Tuning a nanobody against a DUF2922 protein

The target is a DUF2922 domain-containing protein from Bacillaceae.

Target sequence: MAKTLELQFDTRDNKPFSITLSDPVEPVNPAAIAAAMEAIIAQNCFTTSGGDVTAKKGARIVERNENEIVIS

Starting nanobody, numbered sequentially along the chain: QVQLQESGGGLVAAGGSLRLSCAASGNTSNINIEGWYRQAPGKERELVASIASDGRTYYADSVKGRFTISRDNAKNTVYLAMASLKPEDTAVYYCAAISFPGYTYGYDHIDAYLYWGQGTQVTVSS

The two are predicted to dock like this:
């Protein structure tokens, strides 16, 4: 039920940097997501532990499913 | 939650000008990047121009010198002034906003929000 879209980026020092979008619009438009990631890179608005964000690395949908186990 | 409404599209002759508007409503105090994107028939959506909360701008090479992005903070509105329009600029233009309310210097992952408008058609006749 709860789905997020994880945007993954390369950084100057090759340390990972990611941004998580909650409640992504479905179906996901890959080109729209890639274009938004380019805006993030172009604005260079983050100082990460690995330096500036340099490129798109990837994107994925993350869905968490939980099944309660009865302990009694 | 942010809502975006584009306006100002239409039909224009090559060499003409249009000004697109993107009005933001809702919780707009945390918007960090606003921008214009376009999608031509048969092509993928692409970034056209963006403006950061500190006023920094970016333009795609295909529009540099012809398009200008600006923001009126009192009206929560972002504009795209398009001049010297070409038939190749024909597309649906989308406004988008990106918010990072939880960003902390040096973090390696953050939560964000991405909002899209519904799009406005720009048609440039030859």

All structures and binding changes here are computed from predicted interfaces, not measured.

Round 1 makes I33M in the nanobody's CDR1 and L114F in its CDR3. I33 rests against target I40, Q43 and C45, and L114 against target L21 and A36. Predicted affinity falls sharply. The variant has no reliable pose, perhaps because a longer chain or a bulky ring fits these sites poorly.

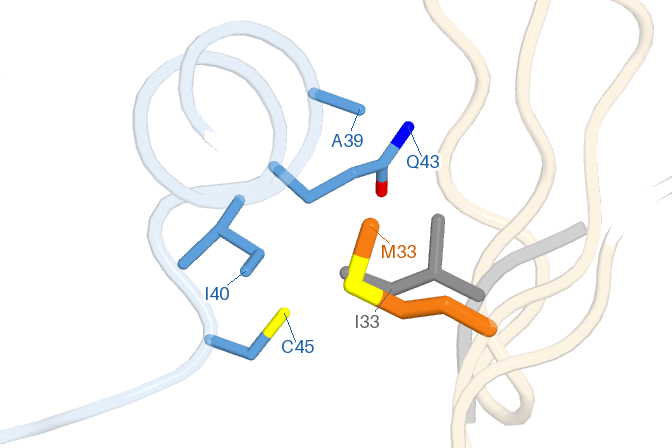
I33M beside target I40, Q43 and C45, with the old side chain gray, the new one orange and target residues blue. These views use one predicted model apiece and draw its polar contacts as dashes; only those that persist from model to model count as bonds in the text.

Round 2 tries F100M and Y103S in CDR3. F100 touches target I19, I40 and F46, while Y103 touches target F46 and hydrogen-bonds to the T47 backbone. The result is a large predicted loss. The model cannot place the nanobody with confidence, which suggests that one or both rings help anchor it on this hydrophobic patch.

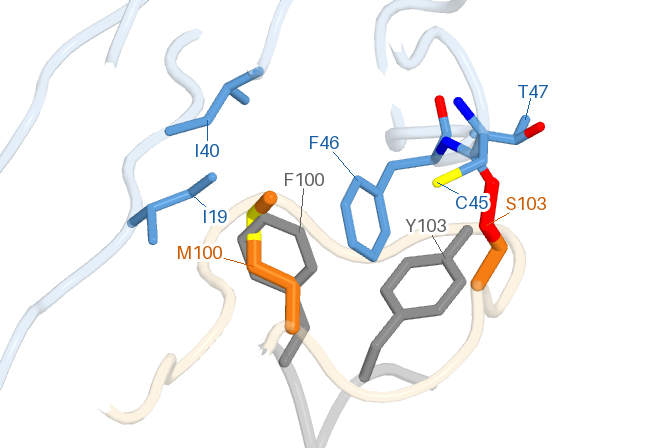
F100M and Y103S near target I19, I40, F46 and T47.

Round 3 pairs Y58I in CDR2 with D111P in CDR3. Y58 lies against A42 on a target helix, and D111 only grazes target T20. The design ranks higher and becomes the baseline. Both new residues keep those contacts, though binder L47 leaves target E38. Isoleucine may suit the small alanine, or proline may stiffen CDR3, but their effects cannot be separated.

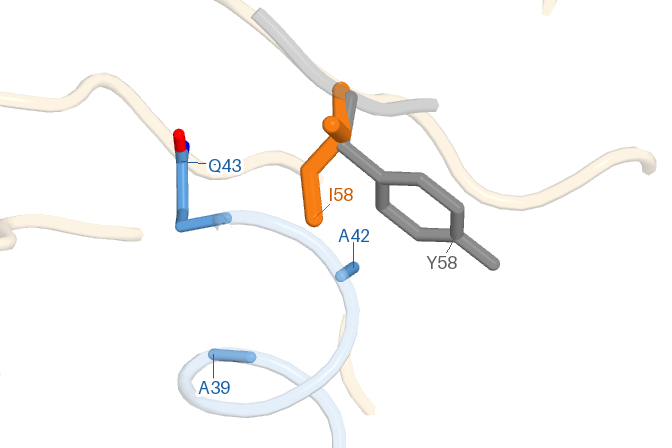
Y58I beside target A39, A42 and Q43.

Round 4 introduces A52T in CDR2 and Y113S in CDR3. A52 brushes target Q43, and Y113 leans on target S22. Predicted affinity falls. Threonine presses more fully against Q43, but serine hardly reaches the target, and binder I33 loses contact with target I40 and Q43. Either the missing ring or crowding near Q43 could be responsible.

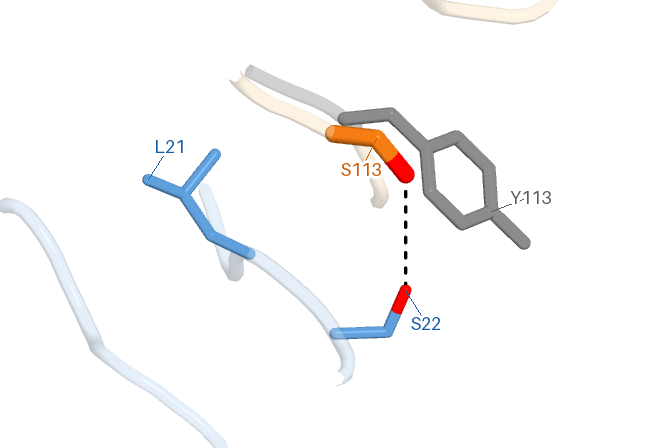
Y113S beside target L21 and S22.

Round 5 tests R56H in CDR2 and D108W in CDR3. R56 hydrogen-bonds with target Q43, and D108 pairs backbone to backbone with target S18. This variant ranks lower. The S18 pairing survives, while histidine bonds to the side chain of Q43 where arginine reached its backbone. These small differences do not clearly explain the loss.

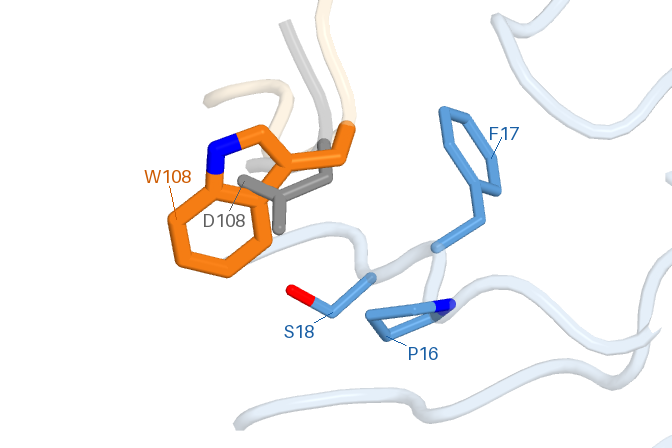
D108W near target P16, F17 and S18.

Round 6 makes F100G and Y103H, replacing the CDR3 rings that together cover target I19, I40 and F46. A predicted loss follows. Glycine holds no lasting contact and histidine only skims target T47, so less hydrophobic surface is probably buried. The contacts leave it unclear why this costs less than round 2.

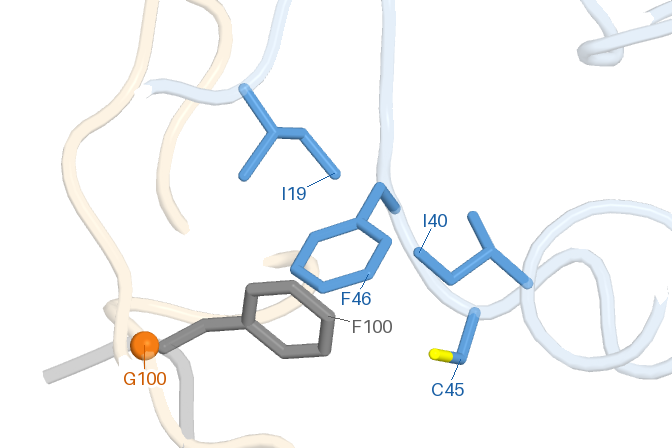
F100G near target I19, I40 and F46.

Round 7 brings I110L and Y113L to CDR3. I110 touches target F17 and F46 and pairs with the backbone of S18 and T20, while Y113 meets target S22. The design ranks lower. L110 keeps the same partners, but L113 makes only glancing contact, and binder R56 loses its backbone bond to target Q43. Together with round 4, this hints that a flat ring lies better across the target strand.

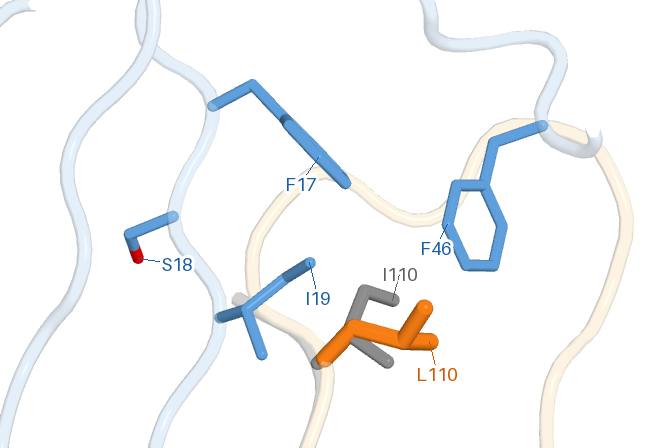
I110L beside target F17, S18 and F46.

Round 8 combines G106V, A112I and L114D in CDR3. G106 grazes target T47, A112 pairs with the target backbone at T20 and S22, and L114 contacts target L21 and A36. Predicted affinity falls steeply, and no dependable pose emerges. A charge on a nonpolar site is a plausible cause, as are branched side chains where the backbones run close.

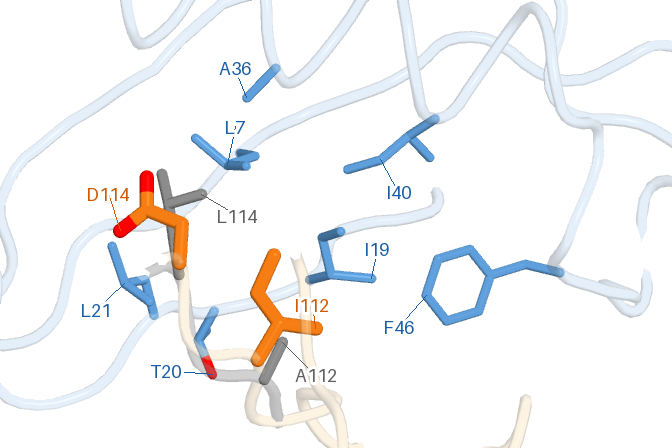
A112I and L114D near target I19, T20, L21 and A36.

Round 9 tries R56N, at the CDR2 contact with target Q43, and F100M, at the CDR3 contact with target I19, I40 and F46. The variant ranks lower. Asparagine still bonds to Q43 and methionine reaches the same patch, but binder I110 loses target F46. A flexible chain may support this cluster less well than a rigid ring.

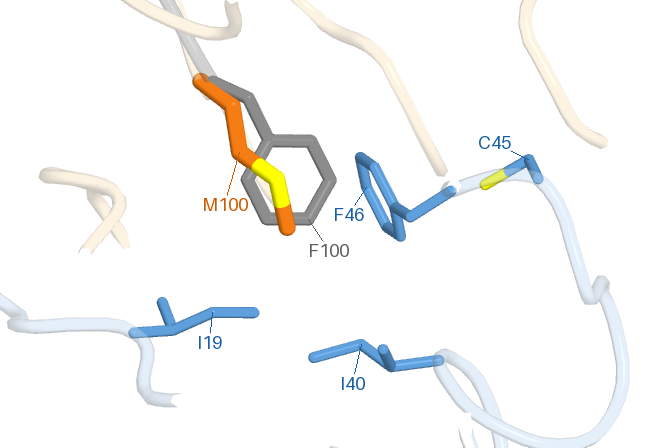
F100M near target I19, I40 and F46.

Round 10 makes I58T and I110V. I58 sits against target A42, and I110 against target F17 and F46. Predicted affinity rises, and both substitutions join the baseline. Each keeps its contacts, and binder L47 regains target E38, although binder F100 slips off target I19 and I40. Valine's compact, strand-favoring shape may help, but the contacts alone do not explain the gain.

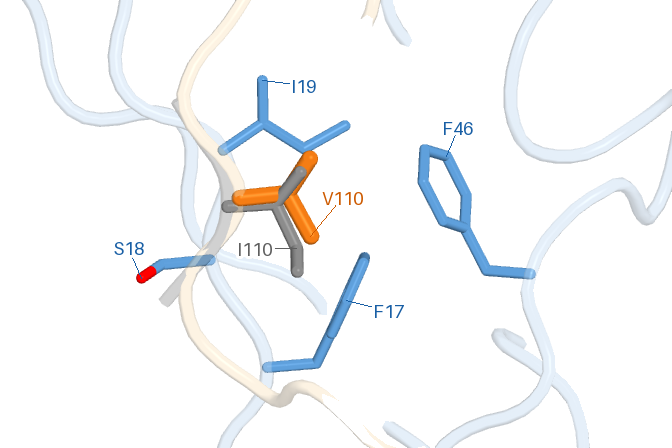
I110V beside target F17, S18 and F46.

Round 11 tests R56Y, G106R and A112V. R56 bonds to target Q43, while G106 and A112 pair with the target backbone at T47 and T20, respectively. The design ranks far lower, with no trustworthy pose. As in round 8, larger side chains at binder positions 106 and 112 may push the backbones apart.

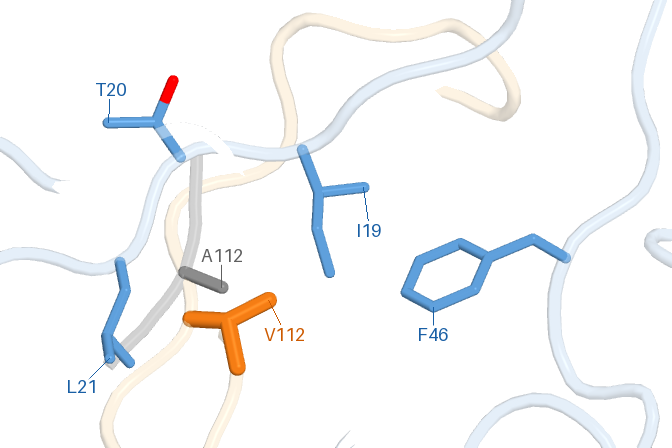
A112V near target I19, T20 and L21.

Round 12 introduces R56K, Y103F and L114R. On the target, R56 holds Q43, Y103 meets F46 and T47, and L114 covers L21 and A36. The predicted loss is large. The nanobody shifts: K56 lands on target A35, F103 has no stable partner, and R114 bonds to the target backbone at S22 and D23. Arginine's need for polar partners may drive the move, though the lost tyrosine hydroxyl could also matter.

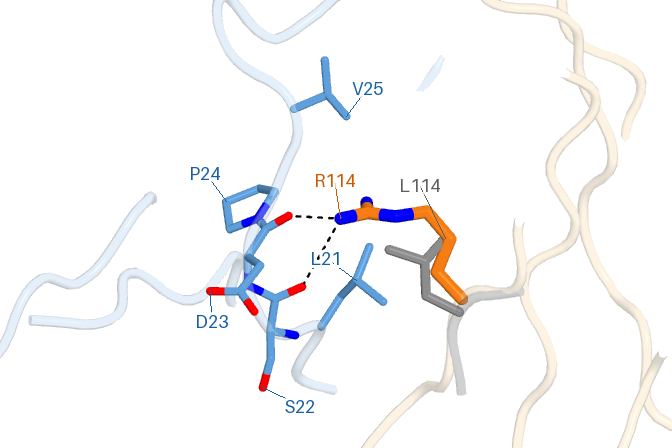
L114R near target L21, S22 and D23, with the old binder laid onto the new pose.

Round 13 combines I33V, R56M and T58N. I33 spans target I40, Q43 and C45, R56 bonds to target Q43, and T58 touches target A42. Predicted affinity falls a long way. N58 stays on A42, but V33 reaches only Q43, and M56 can hydrogen-bond only through its backbone. Both changes probably loosen the hold on the end of the target helix.

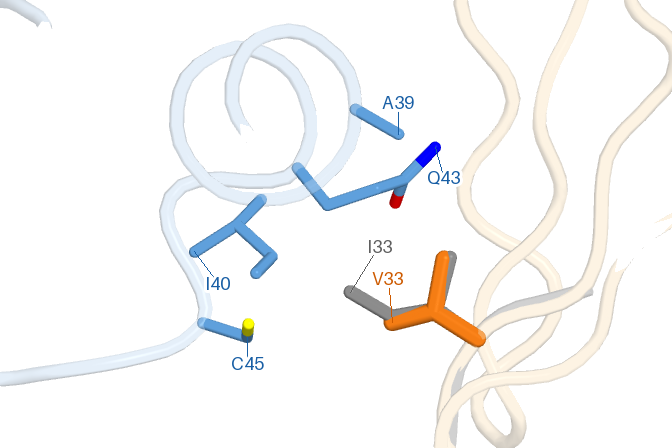
I33V beside target I40, Q43 and C45.

Round 14 makes T58I in CDR2 with I98L and A112G in CDR3. T58 touches target A42, I98 touches target I40, and A112 pairs with target T20. This brings a predicted gain and a new baseline. I58 also reaches target Q43, L98 stays on I40, G112 extends the pairing to target S22, and binder F100 recovers target I19 and I40. Removing alanine's methyl may let the strands settle closer, though no single substitution can take the credit.

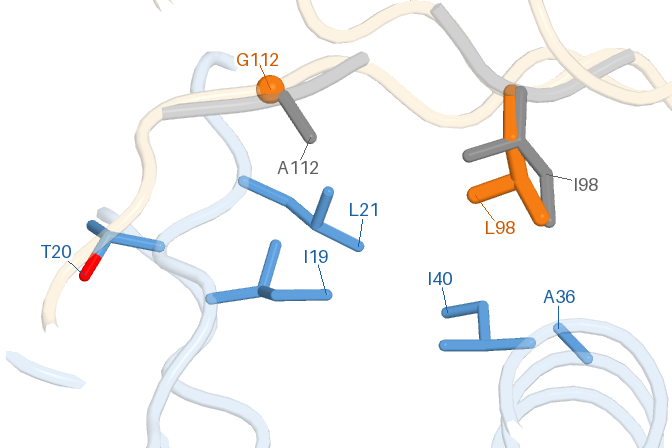
A112G and I98L near target T20, L21 and I40.

Round 15 tries I51T and R56L in CDR2, plus L98I. I51 brushes target Q43, R56 bonds to the target backbone at A42 and Q43, and L98 meets target I40. The variant ranks lower. T51 and I98 keep the same contacts, but leucine cannot make arginine's side-chain hydrogen bonds. The helix end may prefer a polar neighbor, or the reversal at binder position 98 may cost some fit.

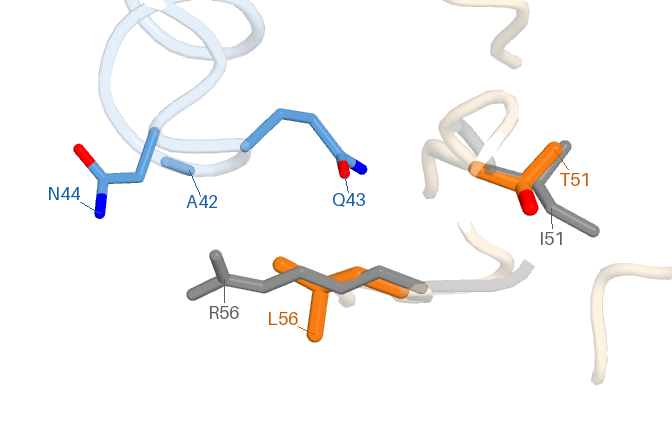
R56L and I51T beside target A42, Q43 and N44.

Round 16 tests G112D and L114D. G112 pairs with target T20 and S22, and L114 rests on target L21 and A36. The design ranks far lower, and its placement becomes uncertain. Burying nearby negative charges against a largely nonpolar surface is probably too costly.

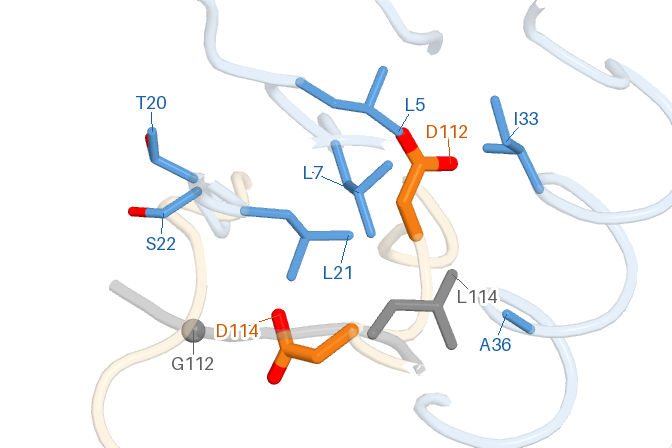
G112D and L114D near target T20, L21, S22 and A36, with the variant laid onto the earlier design's pose.

Round 17 pairs R56N with Y105S in CDR3. R56 bonds to target A42 and Q43, and Y105 lies against target T47. Predicted affinity is essentially unchanged, so the baseline stays. Asparagine bonds to Q43 and serine still touches T47, suggesting that neither large side chain is essential. That points toward F100M as the likelier cause of the loss in round 9.

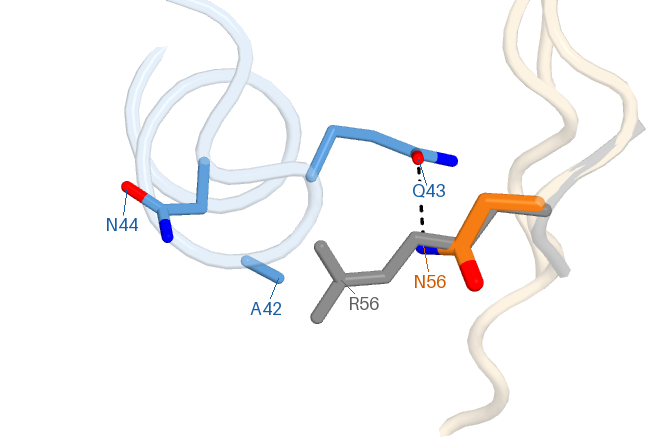
R56N beside target A42, Q43 and N44.

Round 18 makes I33L and G112D. I33 contacts target I40, Q43 and C45, and G112 pairs with target T20 and S22. A large predicted loss results. L33 keeps only Q43 and D112 only S22, while binder F100 loses target I19 and I40 and binder Y103 loses target F46. Either the altered branching or the added charge may unseat CDR3.

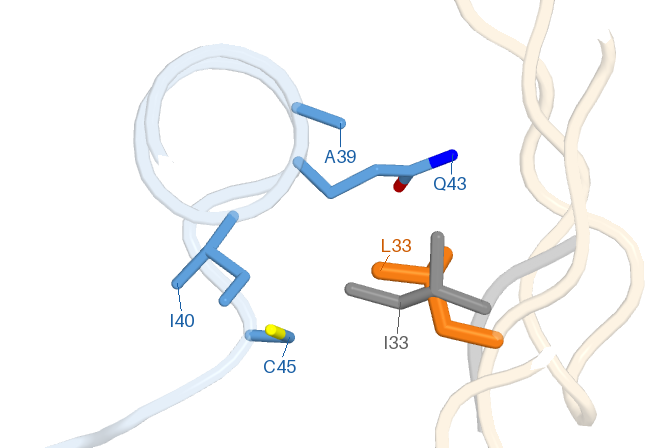
I33L beside target I40, Q43 and C45.

The best design overall is the one from round 14. It carries Y58I, I98L, I110V, D111P and A112G, ranks far higher than the start, and has a confidently predicted interface.

Final sequence: QVQLQESGGGLVAAGGSLRLSCAASGNTSNINIEGWYRQAPGKERELVASIASDGRTIYADSVKGRFTISRDNAKNTVYLAMASLKPEDTAVYYCAALSFPGYTYGYDHVPGYLYWGQGTQVTVSS

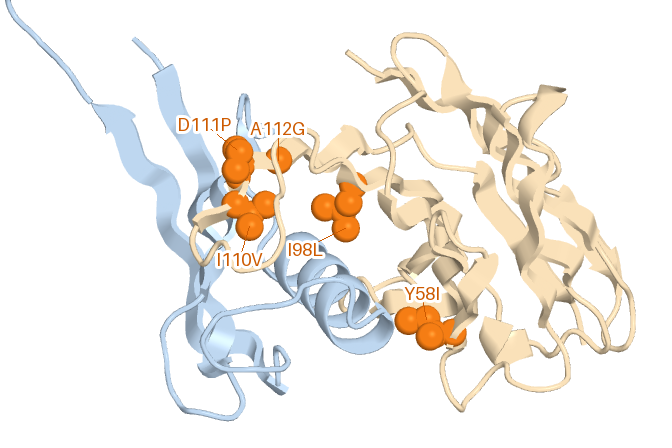
The whole final complex, with the target pale blue, the binder pale orange and side chains that differ from the start as orange spheres.

Because substitutions always come in groups here, preferences at single positions are inferences. The predictions favor a CDR3 that pairs its backbone with target S18, T20 and S22 through binder positions 108, 110 and 112. The best version has valine at 110, proline at 111 and glycine at 112, with another glycine at 106 against target T47. Every variant with a bulky or charged residue at 106 or 112 ranks far lower.

Around that strand, the predictions favor closely fitted hydrophobic side chains: binder I33 and L98 on target I40, the rings of binder F100 and Y103 around target F46, and binder L114 on target L21 and A36. At the edges, they favor keeping binder Y113 over target S22, a hydrogen-bonding side chain at 56 for target Q43, and a compact branched one at 58 for target A42. The changes they most discourage are reshaping binder I33, stripping the rings from 100 and 103, and putting a charge or extra bulk at 114.